A methionine on one helix of a LysR family transcriptional regulator from Acidaminococcus offered a flexible, nonpolar side chain for a binder to pack against. This protein was the target, and the binder was a nanobody, numbered here sequentially along its chain.

Target: MEKDLVETFLTIAKVNNISEASRVLYVSQATVSYRLKQLERQVGAQLVLRQQGSRGTQLTPNGKRLLPLAQSWLSVNMAFENFQPQE

Starting nanobody: QVQLVESGGGLVQPGGSLRLSCAASGIHHVILLSGWYRQAPGKQRELVARSILAVSTKYADSVKGRFTISRDNDKSTVYLQMNSLKPEDTAVYYCNINYYDLPAKTPGTSWGQGTQVTVSS

In silico complex, binder last:
């Protein structure tokens, strides 16, 4: 599980818009879409609904269930990255 | 910088309940760790409850079974449910979070200003 995939999913969930997520993350919309598709492939489920009448992006039921796991994953990942060995 | 706004404190009788809230400003962050601390007059600030979502939760021995920490991810809000309150719970309660800033890709830490809880007959 790559941090960029999780960050991208969490950003889409916060802003409900792929274009805005690309601006928040400083990457192209194509990169956002690619990362989302990679995460969906890894978890084996669609996480985000495409194209709705409100012009926003919504999570699927599986996307909503994944949210707390994705947040926890990022928390643990940051703990690994900031590990302070002691001698 | 994420700013925290605490609410829900006040005056309550022994045996009563209060629910403290801590709302984090902005939407471009993820709460990594959340906790509640308290400080009574003349005493050092002490941990009340601390939570890493889905990993661990720790409570001070004096509040176990009476207090529950929780959060609402949709509202970026952390809660402390305080039941069976005692006069010794009287203190200023502080919210603390560690968060991840999504645009900057860096961790951060914020403290609330504190909310007074007073338990007296």

Every structure described, and every gain, loss or tie, was a computational estimate rather than a measurement. Each round altered the reference, the best design so far, beginning with the starting nanobody. Substituted residues belong to the binder, and their contact partners to the target.

The first round changed leucine 53 to phenylalanine, tyrosine 100 to phenylalanine and proline 103 to glutamine. Leu53, in CDR2, had hydrogen-bonded through its backbone to Ser72. In CDR3, Pro103 had rested on Val24, while Tyr100 had hydrogen-bonded to Glu7 and packed against Glu7, Leu74 and Met78. Predicted binding moved downward. No reliable pose emerged, and no single substitution could be blamed.

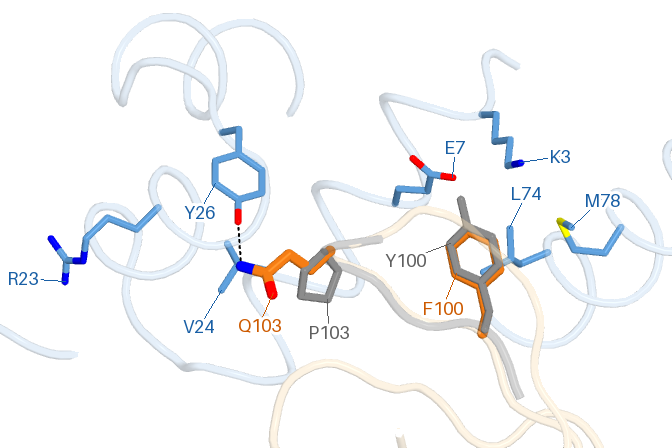
Tyrosine 100 to phenylalanine and proline 103 to glutamine near target Glu7, Val24 and Met78, with old side chains gray, new ones orange and target residues blue. These views use one predicted model apiece and draw its polar contacts as dashes; the description keeps to bonds found in a majority of the models.

Tyrosine 100 to phenylalanine was next combined with leucine 32 to tyrosine and leucine 53 to proline. Leu32, in CDR1, had lain against Leu74, Ser75 and Met78, its backbone bonded to Ser75. So edited, the nanobody was expected to bind far less strongly. Its placement was uncertain, though a bulkier ring and a constrained backbone were both plausible burdens.

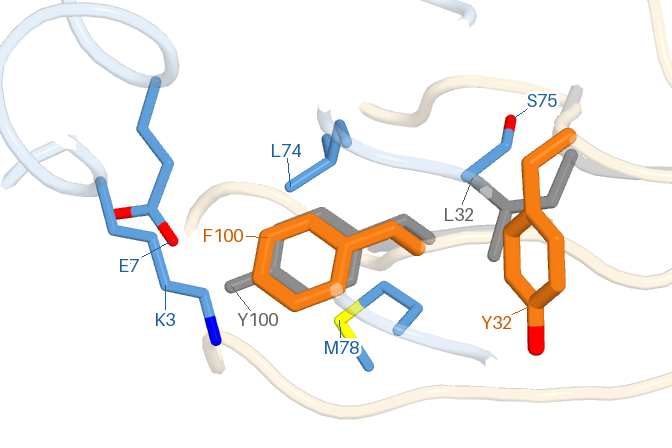
Tyrosine 100 to phenylalanine and leucine 32 to tyrosine beside target Glu7, Leu74, Ser75 and Met78.

Another round changed histidine 29 to tryptophan, leucine 53 to phenylalanine and proline 103 to methionine. His29, in CDR1, had made a backbone hydrogen bond to Lys14, and the others had met Ser72 and Val24. The modeled complex was essentially unaffected. Trp29 only grazed Lys14, Phe53 kept the backbone bond, and Met103 reached both Val24 and Tyr26. Binder Arg71 replaced binder Asn73 in bonding to target Gln71, among other shifts, so gains and losses may have canceled.

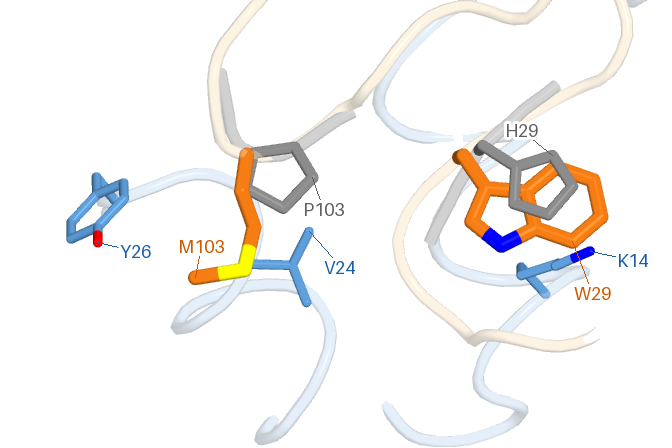
Proline 103 to methionine and histidine 29 to tryptophan with target Lys14, Val24 and Tyr26.

Leucine 102 to lysine replaced a CDR3 residue that had packed on Thr11. Predicted binding fell steeply, and no dependable pose remained. A positive charge near the target's Lys14 may have been unwelcome.

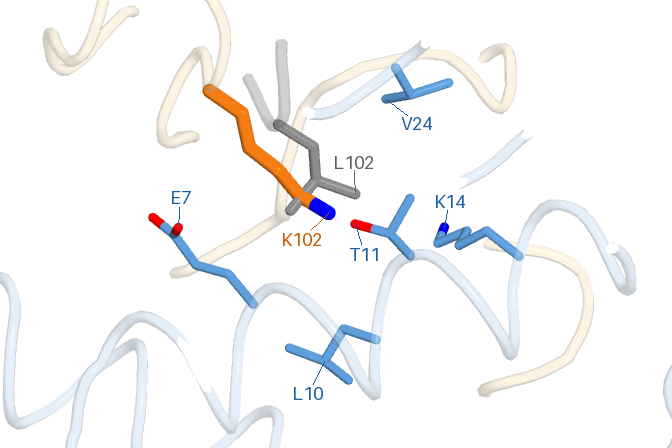
Leucine 102 to lysine, laid onto the reference pose near target Thr11 and Lys14.

Histidine 28 to tyrosine came with leucine 32 to lysine and tyrosine 100 to lysine. His28, in CDR1, had touched Val24, and the other two had shared Leu74 and Met78. This variant was expected to bind much less strongly and could not be placed with confidence. Charges against a nonpolar patch were a likely cost, although none was tested alone.

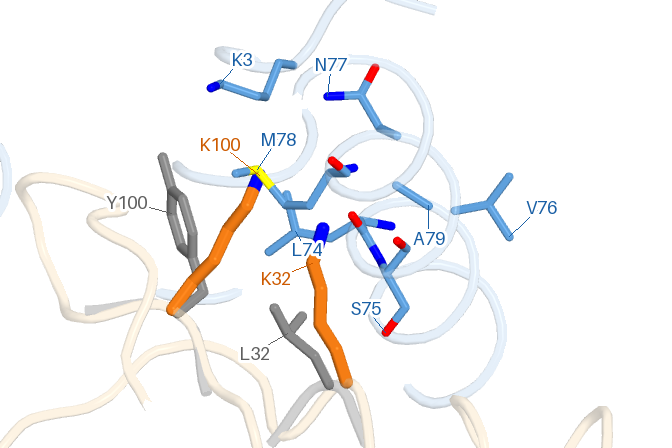
Leucine 32 to lysine and tyrosine 100 to lysine, overlaid on the reference pose by target Leu74 and Met78.

Leucine 53 to lysine and tyrosine 100 to leucine altered the partners of Ser72 and of Glu7, Leu74 and Met78. When the pair was modeled, the complex was greatly destabilized and its geometry unresolved. Leucine lacked the tyrosine's ring and hydroxyl, but the lysine could also have contributed.

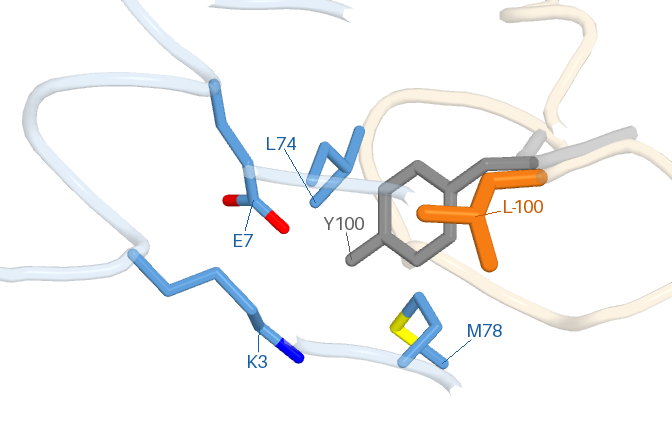
Tyrosine 100 to leucine, laid onto the reference pose among target Glu7, Leu74 and Met78.

Tyrosine 100 to histidine then probed the same contacts by itself. Predicted binding dropped sharply, leaving no trustworthy pose. The shorter, more polar ring probably could not both reach Glu7 and cover the nonpolar patch.

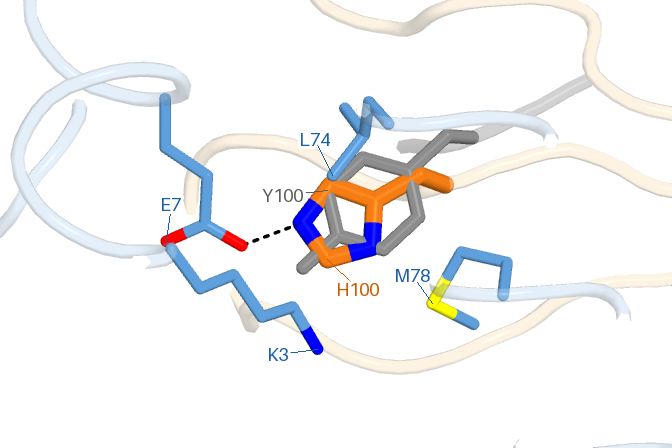
Tyrosine 100 to histidine with target Lys3, Glu7, Leu74 and Met78.

Valine 55 to isoleucine enlarged a CDR2 residue that had brushed Val76. The edited binder was expected to bind about as strongly as the reference. Ile55 packed against Ser72 and Val76, but this added contact apparently counted for little.

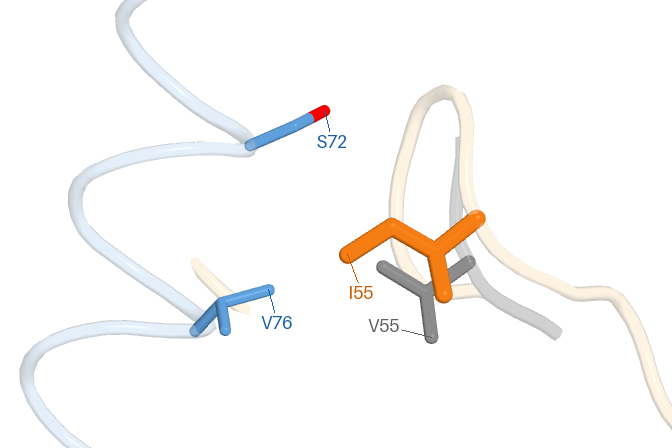
Valine 55 to isoleucine beside target Ser72 and Val76.

Histidine 28 to phenylalanine exchanged the ring lying on Val24. In the model, the complex was destabilized and lacked a well-defined pose. A larger, rigid ring may have fitted poorly there, though no contacts were available to confirm it.

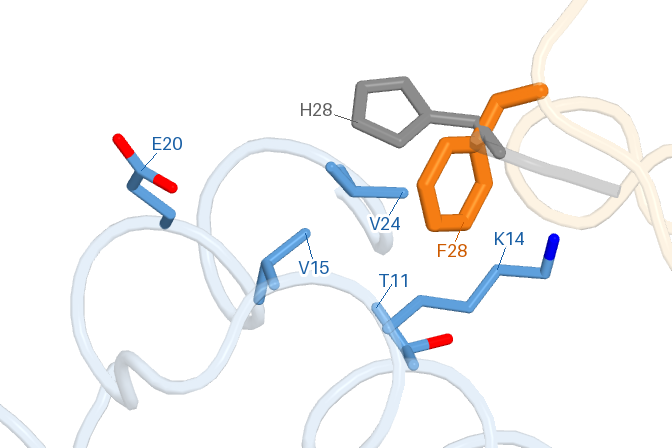
Histidine 28 to phenylalanine near target Lys14, Val15 and Val24.

Proline 103 to leucine was paired with lysine 105 to isoleucine. Pro103 had touched Val24, and Lys105, also in CDR3, had formed salt bridges with Asp4 and Glu7 while lying close to the like-charged Arg35. Predicted binding went far downward, with no credible pose. Loss of either the charge or the proline's stiffness could have been responsible.

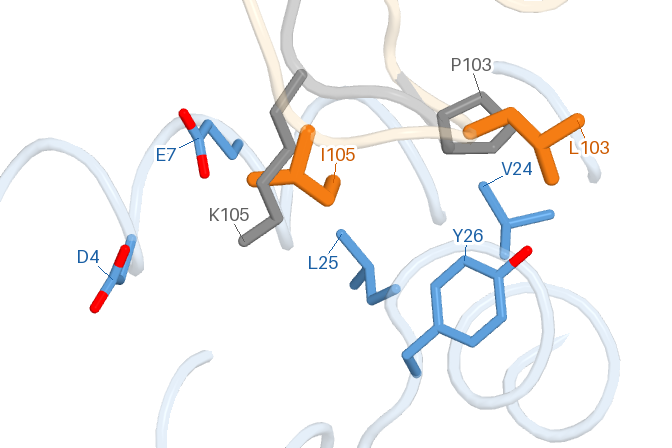
Lysine 105 to isoleucine and proline 103 to leucine with target Asp4, Glu7 and Val24.

Alanine 54 to valine and tyrosine 100 to valine changed a CDR2 residue at the fringe of Ser72 and the ring spanning Glu7 and Met78. The variant was expected to bind much more weakly, and its position was doubtful. Valine was probably too short for that span, although the effects could not be separated.

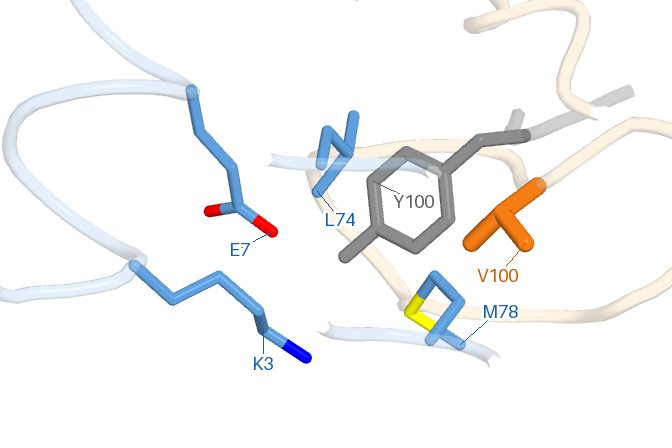
Tyrosine 100 to valine, overlaid on the reference pose near target Glu7, Leu74 and Met78.

Histidine 28 to leucine put an aliphatic chain in place of the ring on Val24. The modeled complex was stabilized, and this design became the reference. Leu28 packed on Val15 as well as Val24, suggesting that a branched, nonpolar chain suited the two valines. The gain came even though binder Lys105 lost its salt bridges.

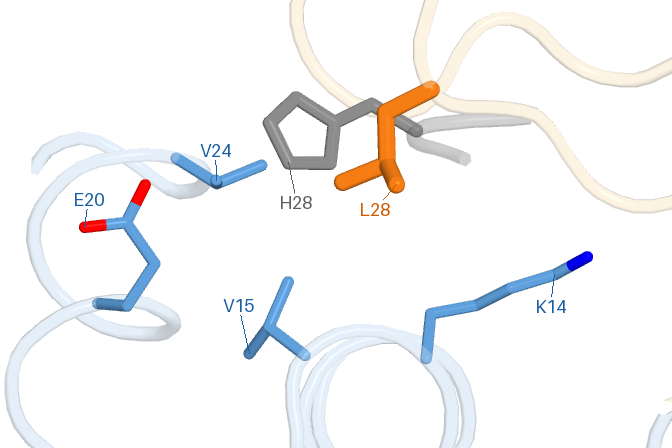
Histidine 28 to leucine with target Lys14, Val15 and Val24.

Tyrosine 100 to phenylalanine was then made alone, where the tyrosine packed on Lys3, Glu7, Leu74 and Met78 and hydrogen-bonded to Glu7. Predicted binding declined. Phe100 kept all the packing but lost the bond, which pointed to the hydroxyl as a real contributor.

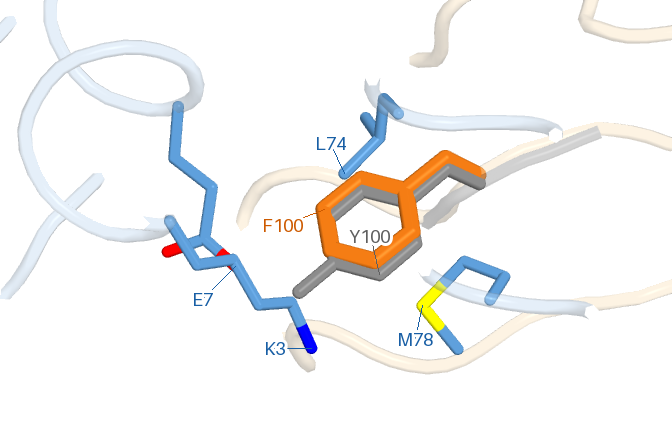
Tyrosine 100 to phenylalanine among target Lys3, Glu7, Leu74 and Met78.

Leucine 28 to alanine shortened the chain lying across Val15 and Val24. This binder was expected to bind less strongly. Ala28 reached only Val24, and binder Leu32 lost its bond to Ser75. A restored salt bridge from Lys105 to Glu7 and renewed packing of Leu102 on Thr11 evidently did not compensate.

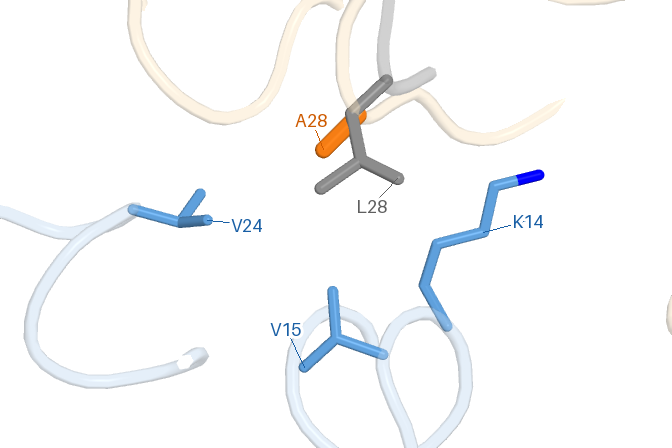
Leucine 28 to alanine beside target Val15 and Val24.

The next round changed leucine 53 to serine, lysine 105 to arginine and proline 107 to glutamine. In this reference, Leu53 had touched Pro68 and bonded to Ser72, Lys105 had skimmed Glu7 and Leu25, and Pro107, in CDR3, had packed on Met78. When modeled, the complex was stabilized, and all three were carried forward. Ser53 scarcely met Ser72, but Arg105 packed on Glu7, despite nearby Arg35, and Gln107 kept Met78 while hydrogen-bonding to Asn82. Binder Leu102 also gained Lys14, and Val30 traded Gln71 for Leu74. The longer polar chains plausibly helped, though the credit could not be divided.

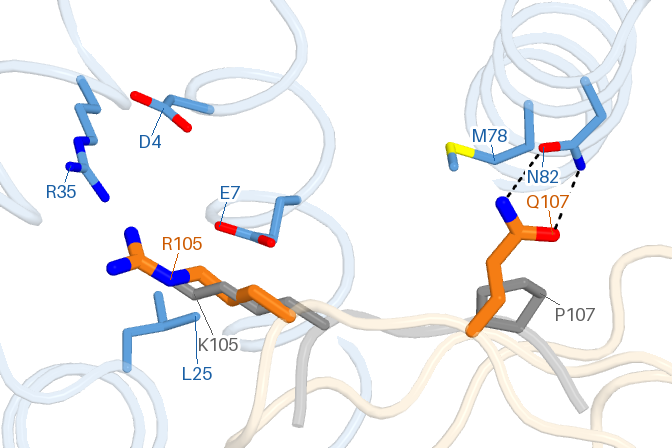
Lysine 105 to arginine and proline 107 to glutamine with target Glu7, Arg35, Met78 and Asn82.

CDR1 then received leucine 28 to phenylalanine, histidine 29 to leucine and isoleucine 31 to phenylalanine. Leu28 had covered Lys14, Val15 and Val24, His29 had bonded to Lys14, and Ile31 had grazed Ser75. Predicted binding fell a long way. Both phenylalanines kept their predecessors' contacts, but Leu29 made no lasting contact and binder Leu102 left Lys14. A loosened hold on that lysine was one possible cause.

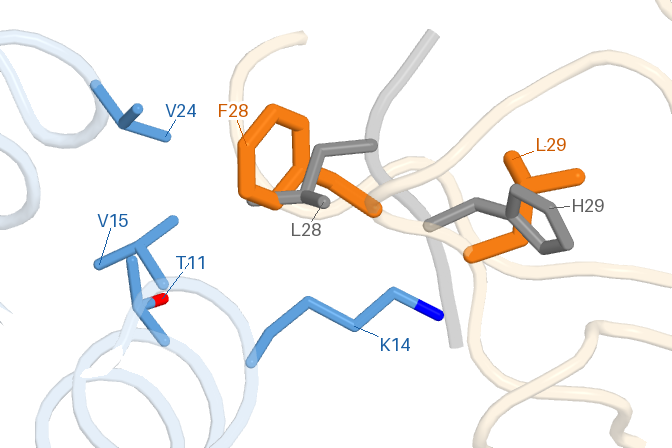
Leucine 28 to phenylalanine and histidine 29 to leucine near target Lys14, Val15 and Val24.

Serine 53 to asparagine and serine 56 to isoleucine altered CDR2, where Ser53 had lightly touched Ser72 and Ser56 had no steady partner. The edited binder was expected to bind more strongly and became the reference. Asn53 hydrogen-bonded to Ser72, while Ile56 stayed clear of the target. The new bond was the visible explanation, but an indirect effect of the isoleucine could not be excluded.

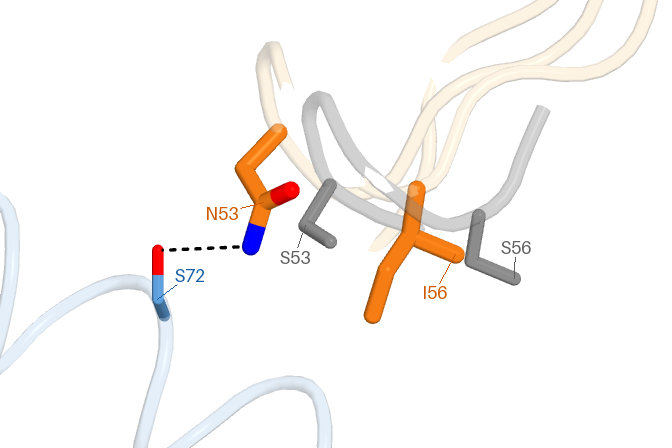
Serine 53 to asparagine and serine 56 to isoleucine with target Ser72.

This design was the best overall, with a confidently modeled interface and predicted binding far better than at the start. It carried Leu28, Asn53, Ile56, Arg105 and Gln107.

Final nanobody: QVQLVESGGGLVQPGGSLRLSCAASGILHVILLSGWYRQAPGKQRELVARSINAVITKYADSVKGRFTISRDNDKSTVYLQMNSLKPEDTAVYYCNINYYDLPARTQGTSWGQGTQVTVSS

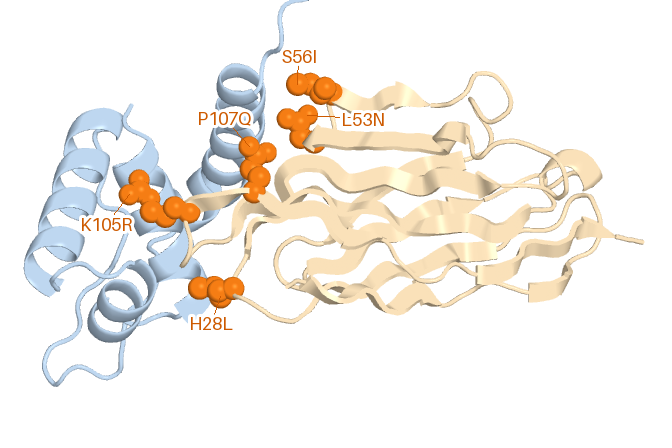
The whole final complex, with the target pale blue, the binder pale orange and side chains that differ from the start as orange spheres.

For this target, the predictions favored nonpolar packing bordered by well-placed polar groups. The clearest preferences were tyrosine at binder position 100, covering Leu74 and Met78 while bonding to Glu7, and leucine at 28, spanning Val15 and Val24. The best model also placed binder Val30 and Leu32 against Leu74, Leu102 against Lys14 and Pro103 against Val24, and kept backbone bonds from His29 to Lys14 and Leu32 to Ser75. Its polar partners, supported only in combination with other substitutions, were Asn53 for Ser72, Arg105 in a salt bridge with Glu7, and Gln107 for Asn82. The predictions disfavored replacing Tyr100, even with phenylalanine, placing phenylalanine or alanine at 28, and introducing lysine at 102.